Student: A lysine on a target loop sits in this site, meeting the nanobody's CDR3 through both a salt bridge and a hydrogen bond. The target is a hydroxypyruvate isomerase family protein from Oceanospirillales: MKLTANLSLMYTERPFLKRFEAARKDGFTAVEIQFPYDTPLADVQRALNDAGQRCVLINVPAGDLMQGGEGLAAVPGKQAEYAASLVECLAYARALKVSCVNVLPGRCNDENQKVFYLDTFKKNLVKTAETLAPFGITTTFEAINTRDMPGFLISSSQHMFDIIQELGKPDIIKAQFDVYHMALMGEDVCDVITRNADHIGHIQFADTPDRGEPGTGNLDFHAIFQAIETSGYKGWVGAEYKPTQLTSKTLGWKNELASAVAQCS

The starting nanobody, numbered sequentially rather than by an antibody scheme, is: QWQLVESGGGLVQAGGSLRLSCTASGFTFSLARMGWYRQTAGNEREWVAFINPSGLTNYADSVKGRFTISRDNAKNTVYLQMNSLKPEDTAVYYCAADQLFFEIKFHWGQGTPVTVSS

Tutor: That lysine is the target's Lys242. Every structure and effect on binding here comes from computation, not measurement. Each design makes one replacement in the template, the best binder so far, and is compared with it.

Student: What does Ile104→Ser in CDR3 do?

Tutor: It is predicted to be beneficial and becomes the template. Isoleucine has no steady partner, whereas serine touches target Thr12 and hydrogen-bonds to Lys242. The binder's Phe102 also gains a backbone hydrogen bond to that lysine. A small polar group seems suited to this spot.

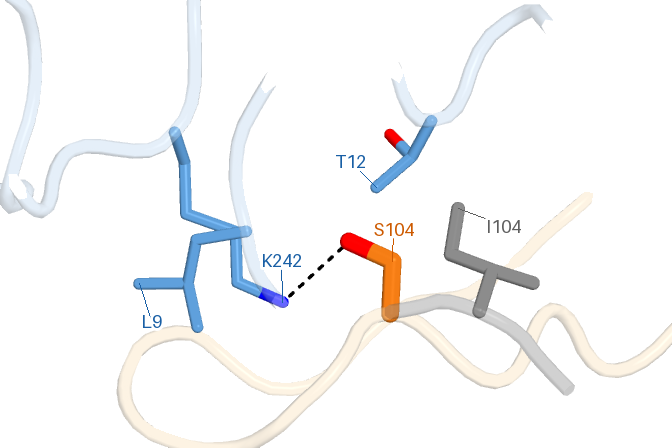
Ile104→Ser near target Leu9, Thr12 and Lys242, with the old side chain gray, the new one orange and target residues blue. Here and below, any dashes link polar atoms that lie close in one sampled model; the text follows the consensus of the predictions, so the two can differ.

Student: And Ser54→Tyr in CDR2?

Tutor: It ranks far worse. Serine hydrogen-bonds to target Asp210 through both backbone and side chain. The tyrosine design has no reliable pose, so crowding by the ring is only a plausible explanation.

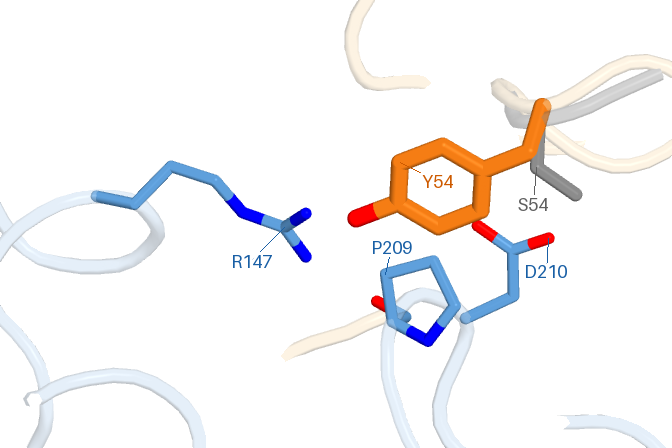
Ser54→Tyr laid onto the earlier design's pose, near target Arg147, Pro209 and Asp210.

Student: How about Glu103→Gln in CDR3?

Tutor: That comes out behind in the prediction. Glutamine keeps glutamate's contact with target Ser8 and its backbone hydrogen bond to Gln34, and even reaches Met66. These contacts don't explain the drop, though the missing negative charge might.

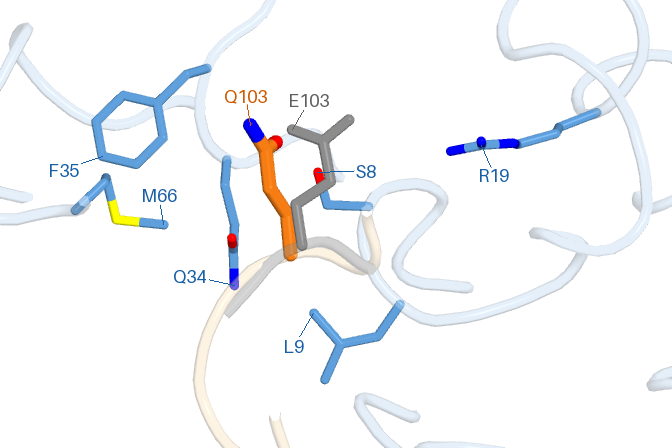
Glu103→Gln near target Ser8, Arg19, Gln34 and Met66.

Student: What happens with Leu100→Phe, in the same loop?

Tutor: The design ranks worse. Leucine rests against target Asp210, while the phenylalanine version cannot be placed with confidence. Perhaps a broad, rigid ring fits that space less well.

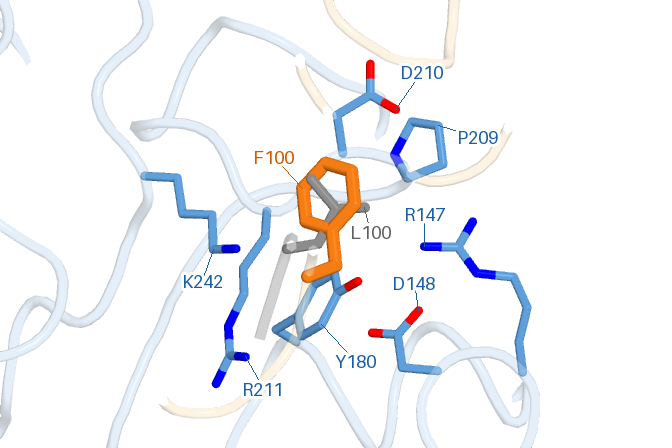
Leu100→Phe near target Tyr180, Asp210 and Arg211.

Student: And Glu103→Asn?

Tutor: It is predicted to be deleterious. The backbone hydrogen bond to target Gln34 survives, but the contact with Ser8 goes. Asparagine is shorter than glutamate and, like glutamine, uncharged, so charge may be the shared issue.

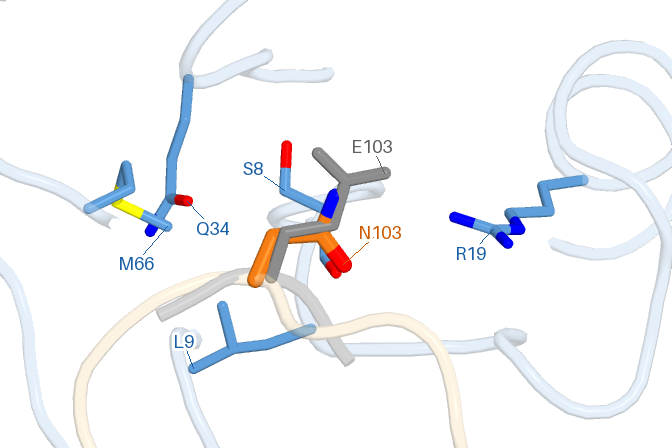
Glu103→Asn near target Ser8, Arg19 and Gln34.

Student: In CDR1, how does Leu31→Gln fare?

Tutor: It ranks worse. Leucine lies against target Arg147, and the glutamine design's pose is uncertain. Arginine has a hydrocarbon stem beneath its charged tip, which may favor a nonpolar neighbor.

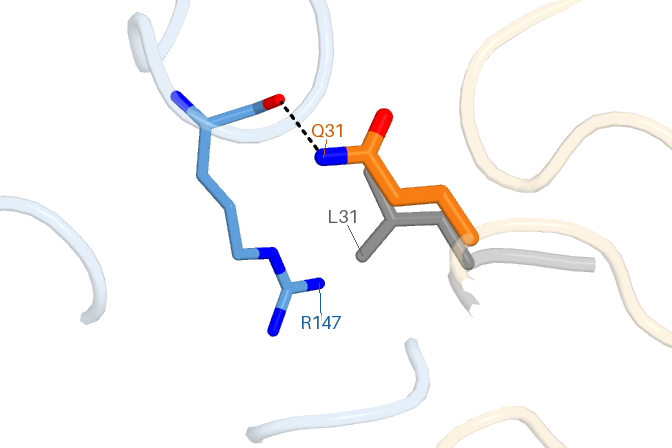
Leu31→Gln beside target Arg147.

Student: What about Asn58→Ser in CDR2?

Tutor: That is predicted to be neutral, so the template keeps asparagine. Either residue hydrogen-bonds to the backbone of target Thr244, which may explain the tie. Elsewhere, binder Trp47 gains contact with target Leu246 and binder Asp98 with Lys242, while binder Arg33 loses its hydrogen bond to that lysine's backbone.

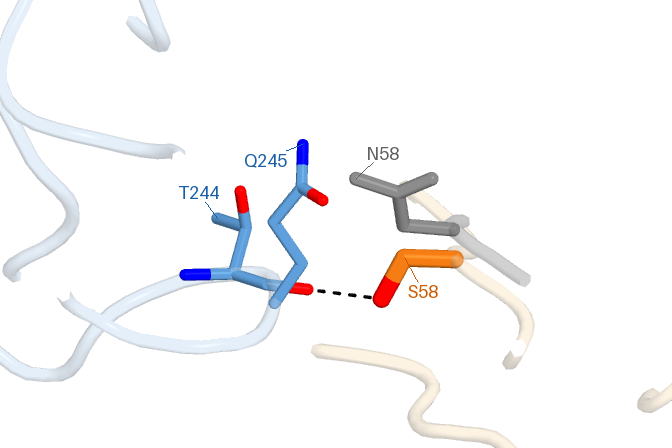
Asn58→Ser beside target Thr244 and Gln245.

Student: And Leu31→Thr?

Tutor: The prediction puts it behind the template. With no dependable pose, I can only suggest that threonine is too short or too polar to reproduce leucine's packing against target Arg147.

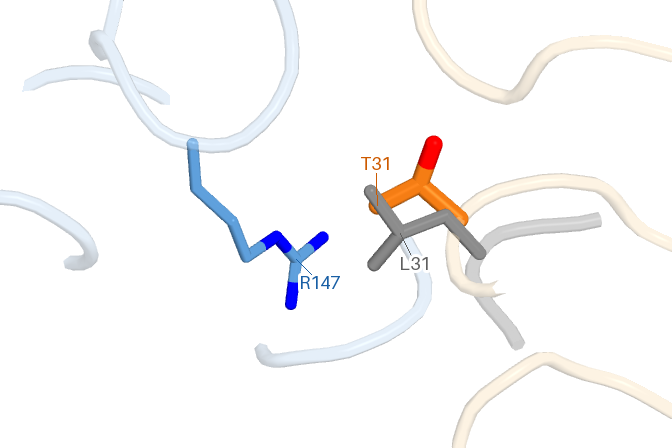
Leu31→Thr beside target Arg147.

Student: What does Phe101→Arg do in CDR3?

Tutor: It is predicted to be strongly deleterious. Phenylalanine sits against target Asp148 and Met149, with a backbone hydrogen bond to Arg211. Arginine could in principle pair with the aspartate, but no convincing arrangement emerges. The position may need a nonpolar surface.

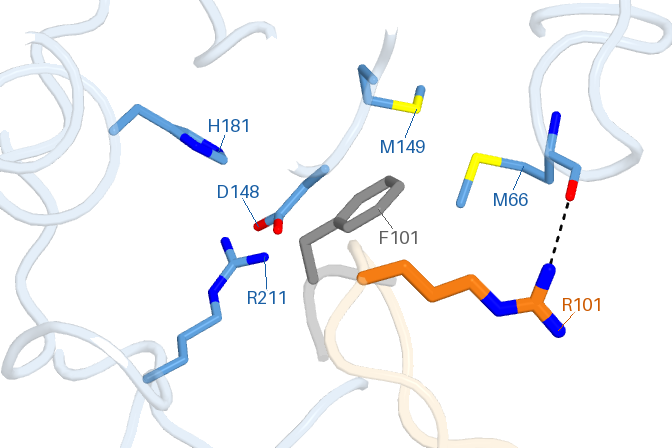
Phe101→Arg near target Asp148, Met149 and Arg211.

Student: And Phe101→Leu?

Tutor: This design comes out ahead in the prediction and becomes the template, retaining Ser104. Leucine preserves the packing against target Asp148 and Met149 and the backbone bond to Arg211. A hydrophobic side chain apparently suffices without a ring, though the unchanged contacts don't explain the gain.

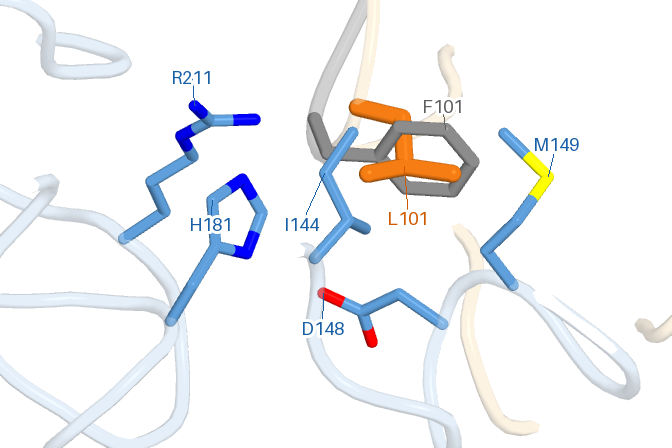
Phe101→Leu near target Asp148, Met149 and Arg211.

Student: Next door, how does Phe102→Ile do?

Tutor: It ranks far worse. Phenylalanine nestles against target Leu65, Met66 and Met149, with a backbone hydrogen bond to Lys242. Isoleucine keeps Met66 but otherwise shifts to the target's Leu104 and Ile144, and its backbone bonds to Gln34 instead. Despite added packing elsewhere, binder Glu103 loses target Ser8, and binder Ser104 loses its bond to Lys242. The branched side chain probably reseats the loop unfavorably.

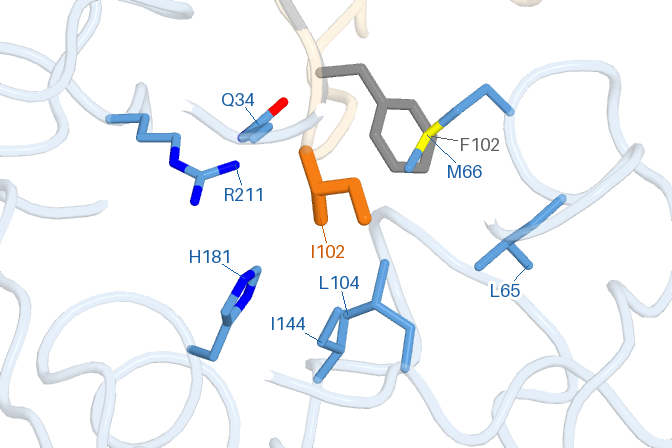
Phe102→Ile near target Gln34, Leu65, Met66, Leu104 and Ile144.

Student: What about Pro53→Arg in CDR2?

Tutor: It falls far behind in the prediction. Proline touches target Asp210, and the arginine design has no trustworthy placement. Proline's compact ring may hold the loop in a shape that a long, flexible residue cannot maintain.

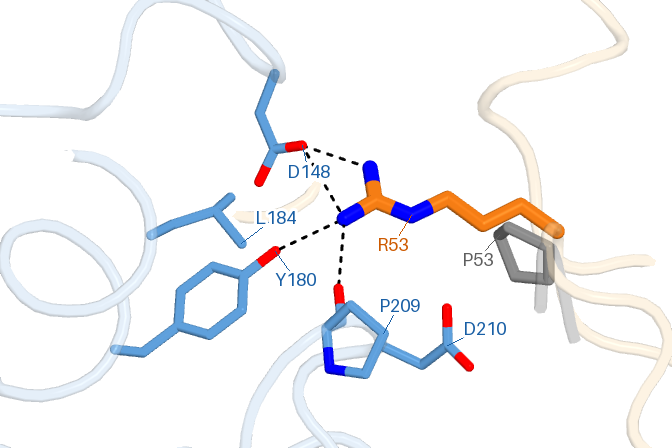
Pro53→Arg near target Tyr180, Pro209 and Asp210.

Student: And Leu31→Asp?

Tutor: That replacement is predicted to be strongly deleterious. Leucine's packing against target Arg147 disappears, and aspartate makes no lasting contact despite its opposite charge. Together with glutamine and threonine, this suggests that hydrophobic packing is what counts here.

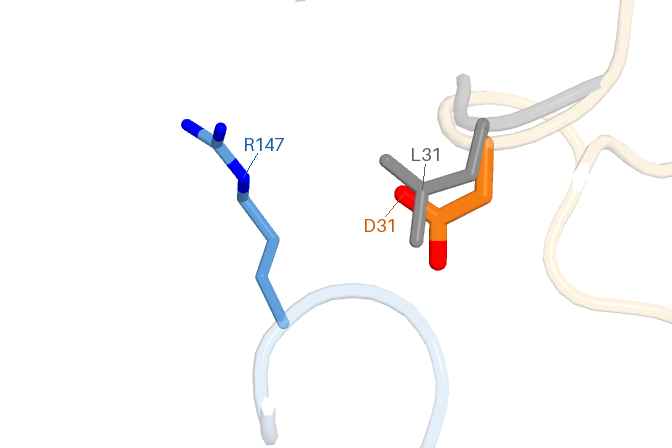
Leu31→Asp beside target Arg147.

Student: How does Glu103→Gln fare now that the template carries Leu101?

Tutor: Again it ranks worse. In this template, glutamate forms a salt bridge with target Arg19. Glutamine keeps the Ser8 and Gln34 contacts but lacks that bridge, and binder Ser104 loses its hydrogen bond to target Lys242. This supports a role for the negative charge.

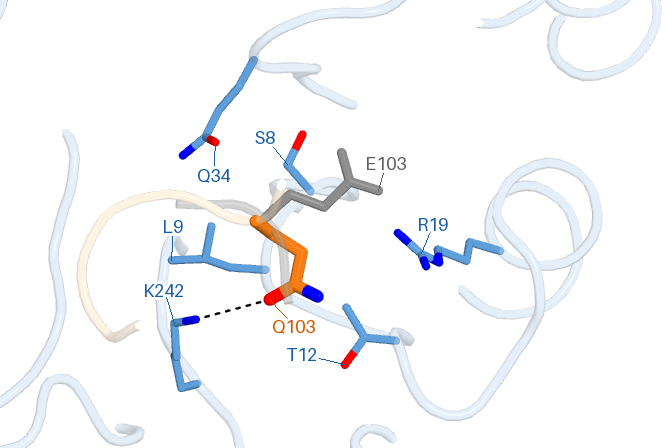
Glu103→Gln near target Ser8, Arg19, Gln34 and Lys242.

Student: And Phe102→Leu?

Tutor: It comes out behind in the prediction, though less severely than isoleucine. Leucine holds on to target Met66 but gives up Leu65, Met149 and the backbone bond to Lys242. Spanning this hydrophobic patch seems to take the broad aromatic ring.

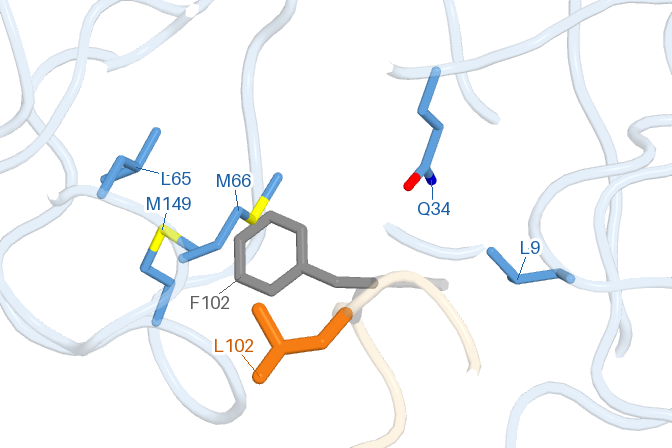
Phe102→Leu near target Leu65, Met66 and Met149.

Student: What does Asn52→Met do in CDR2?

Tutor: It ranks far better and becomes the template. Asparagine touches target Asp210, while methionine also reaches Thr244. In the framework, binder Trp47 gains packing against target Gln245 and Leu246. Binder Arg33 loses its hydrogen bond to the Lys242 backbone and sits near that lysine's like charge, but the added packing appears to outweigh this.

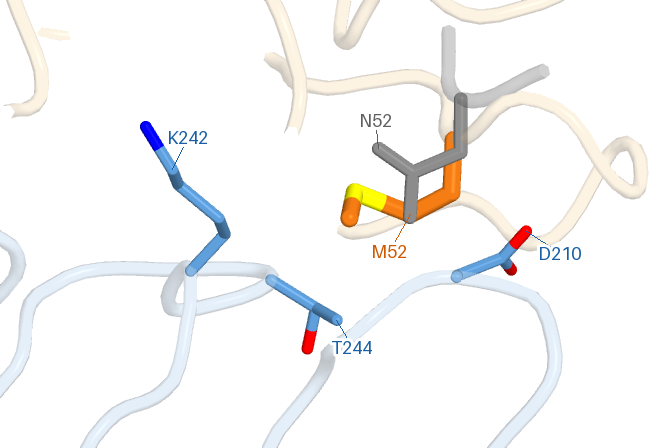
Asn52→Met near target Asp210, Lys242 and Thr244.

Student: And Met52→Arg?

Tutor: It is predicted to be strongly deleterious. Methionine bridges target Asp210 and Thr244, whereas the arginine design's pose is unresolved. A bulkier, positive tip may be unwelcome near target Lys242, even with an aspartate close by.

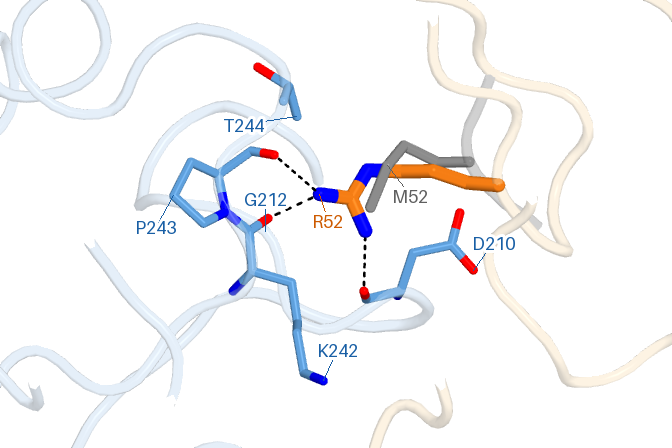
Met52→Arg near target Asp210, Lys242 and Thr244.

Student: Which design ranks highest overall?

Tutor: The one carrying Asn52→Met, Phe101→Leu and Ile104→Ser. It ranks far better than the start, and its interface is predicted with confidence: QWQLVESGGGLVQAGGSLRLSCTASGFTFSLARMGWYRQTAGNEREWVAFIMPSGLTNYADSVKGRFTISRDNAKNTVYLQMNSLKPEDTAVYYCAADQLLFESKFHWGQGTPVTVSS

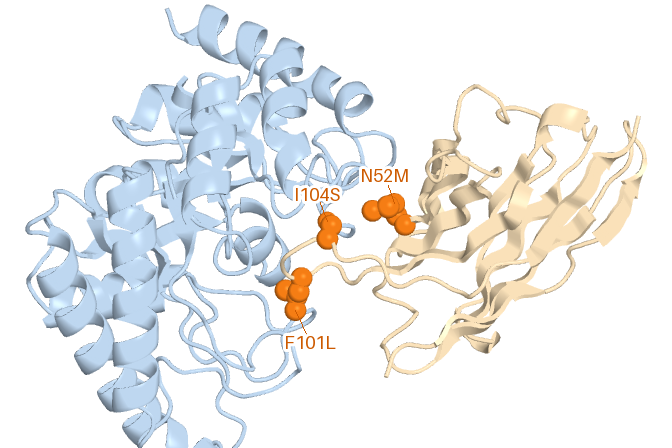
The whole final complex, with the target pale blue, the binder pale orange and side chains that differ from the start as orange spheres.

Student: So what does this target want from a binder?

Tutor: The predictions favor a CDR3 that surrounds target Lys242 with polar partners: a salt bridge from Asp98, backbone hydrogen bonds from Gln99 and Phe102, and a hydrogen bond from the small Ser104. That loop does best with leucines at 100 and 101, an aromatic ring at 102 for the target's Leu65, Met66 and Met149, and glutamate at 103.

In CDR2, they favor flexible, nonpolar Met52, compact Pro53 and hydrogen-bonding Ser54 around target Asp210, while binder position 58 accepts asparagine or serine. In CDR1, they favor leucine against target Arg147.

They disfavor polar residues at binder position 31, aromatic bulk at 54 or 100, smaller aliphatic residues at 102 and neutral amides at 103. Arginine at 52, 53 or 101 is also best avoided, since a nearby opposite charge on the target does not by itself improve predicted binding.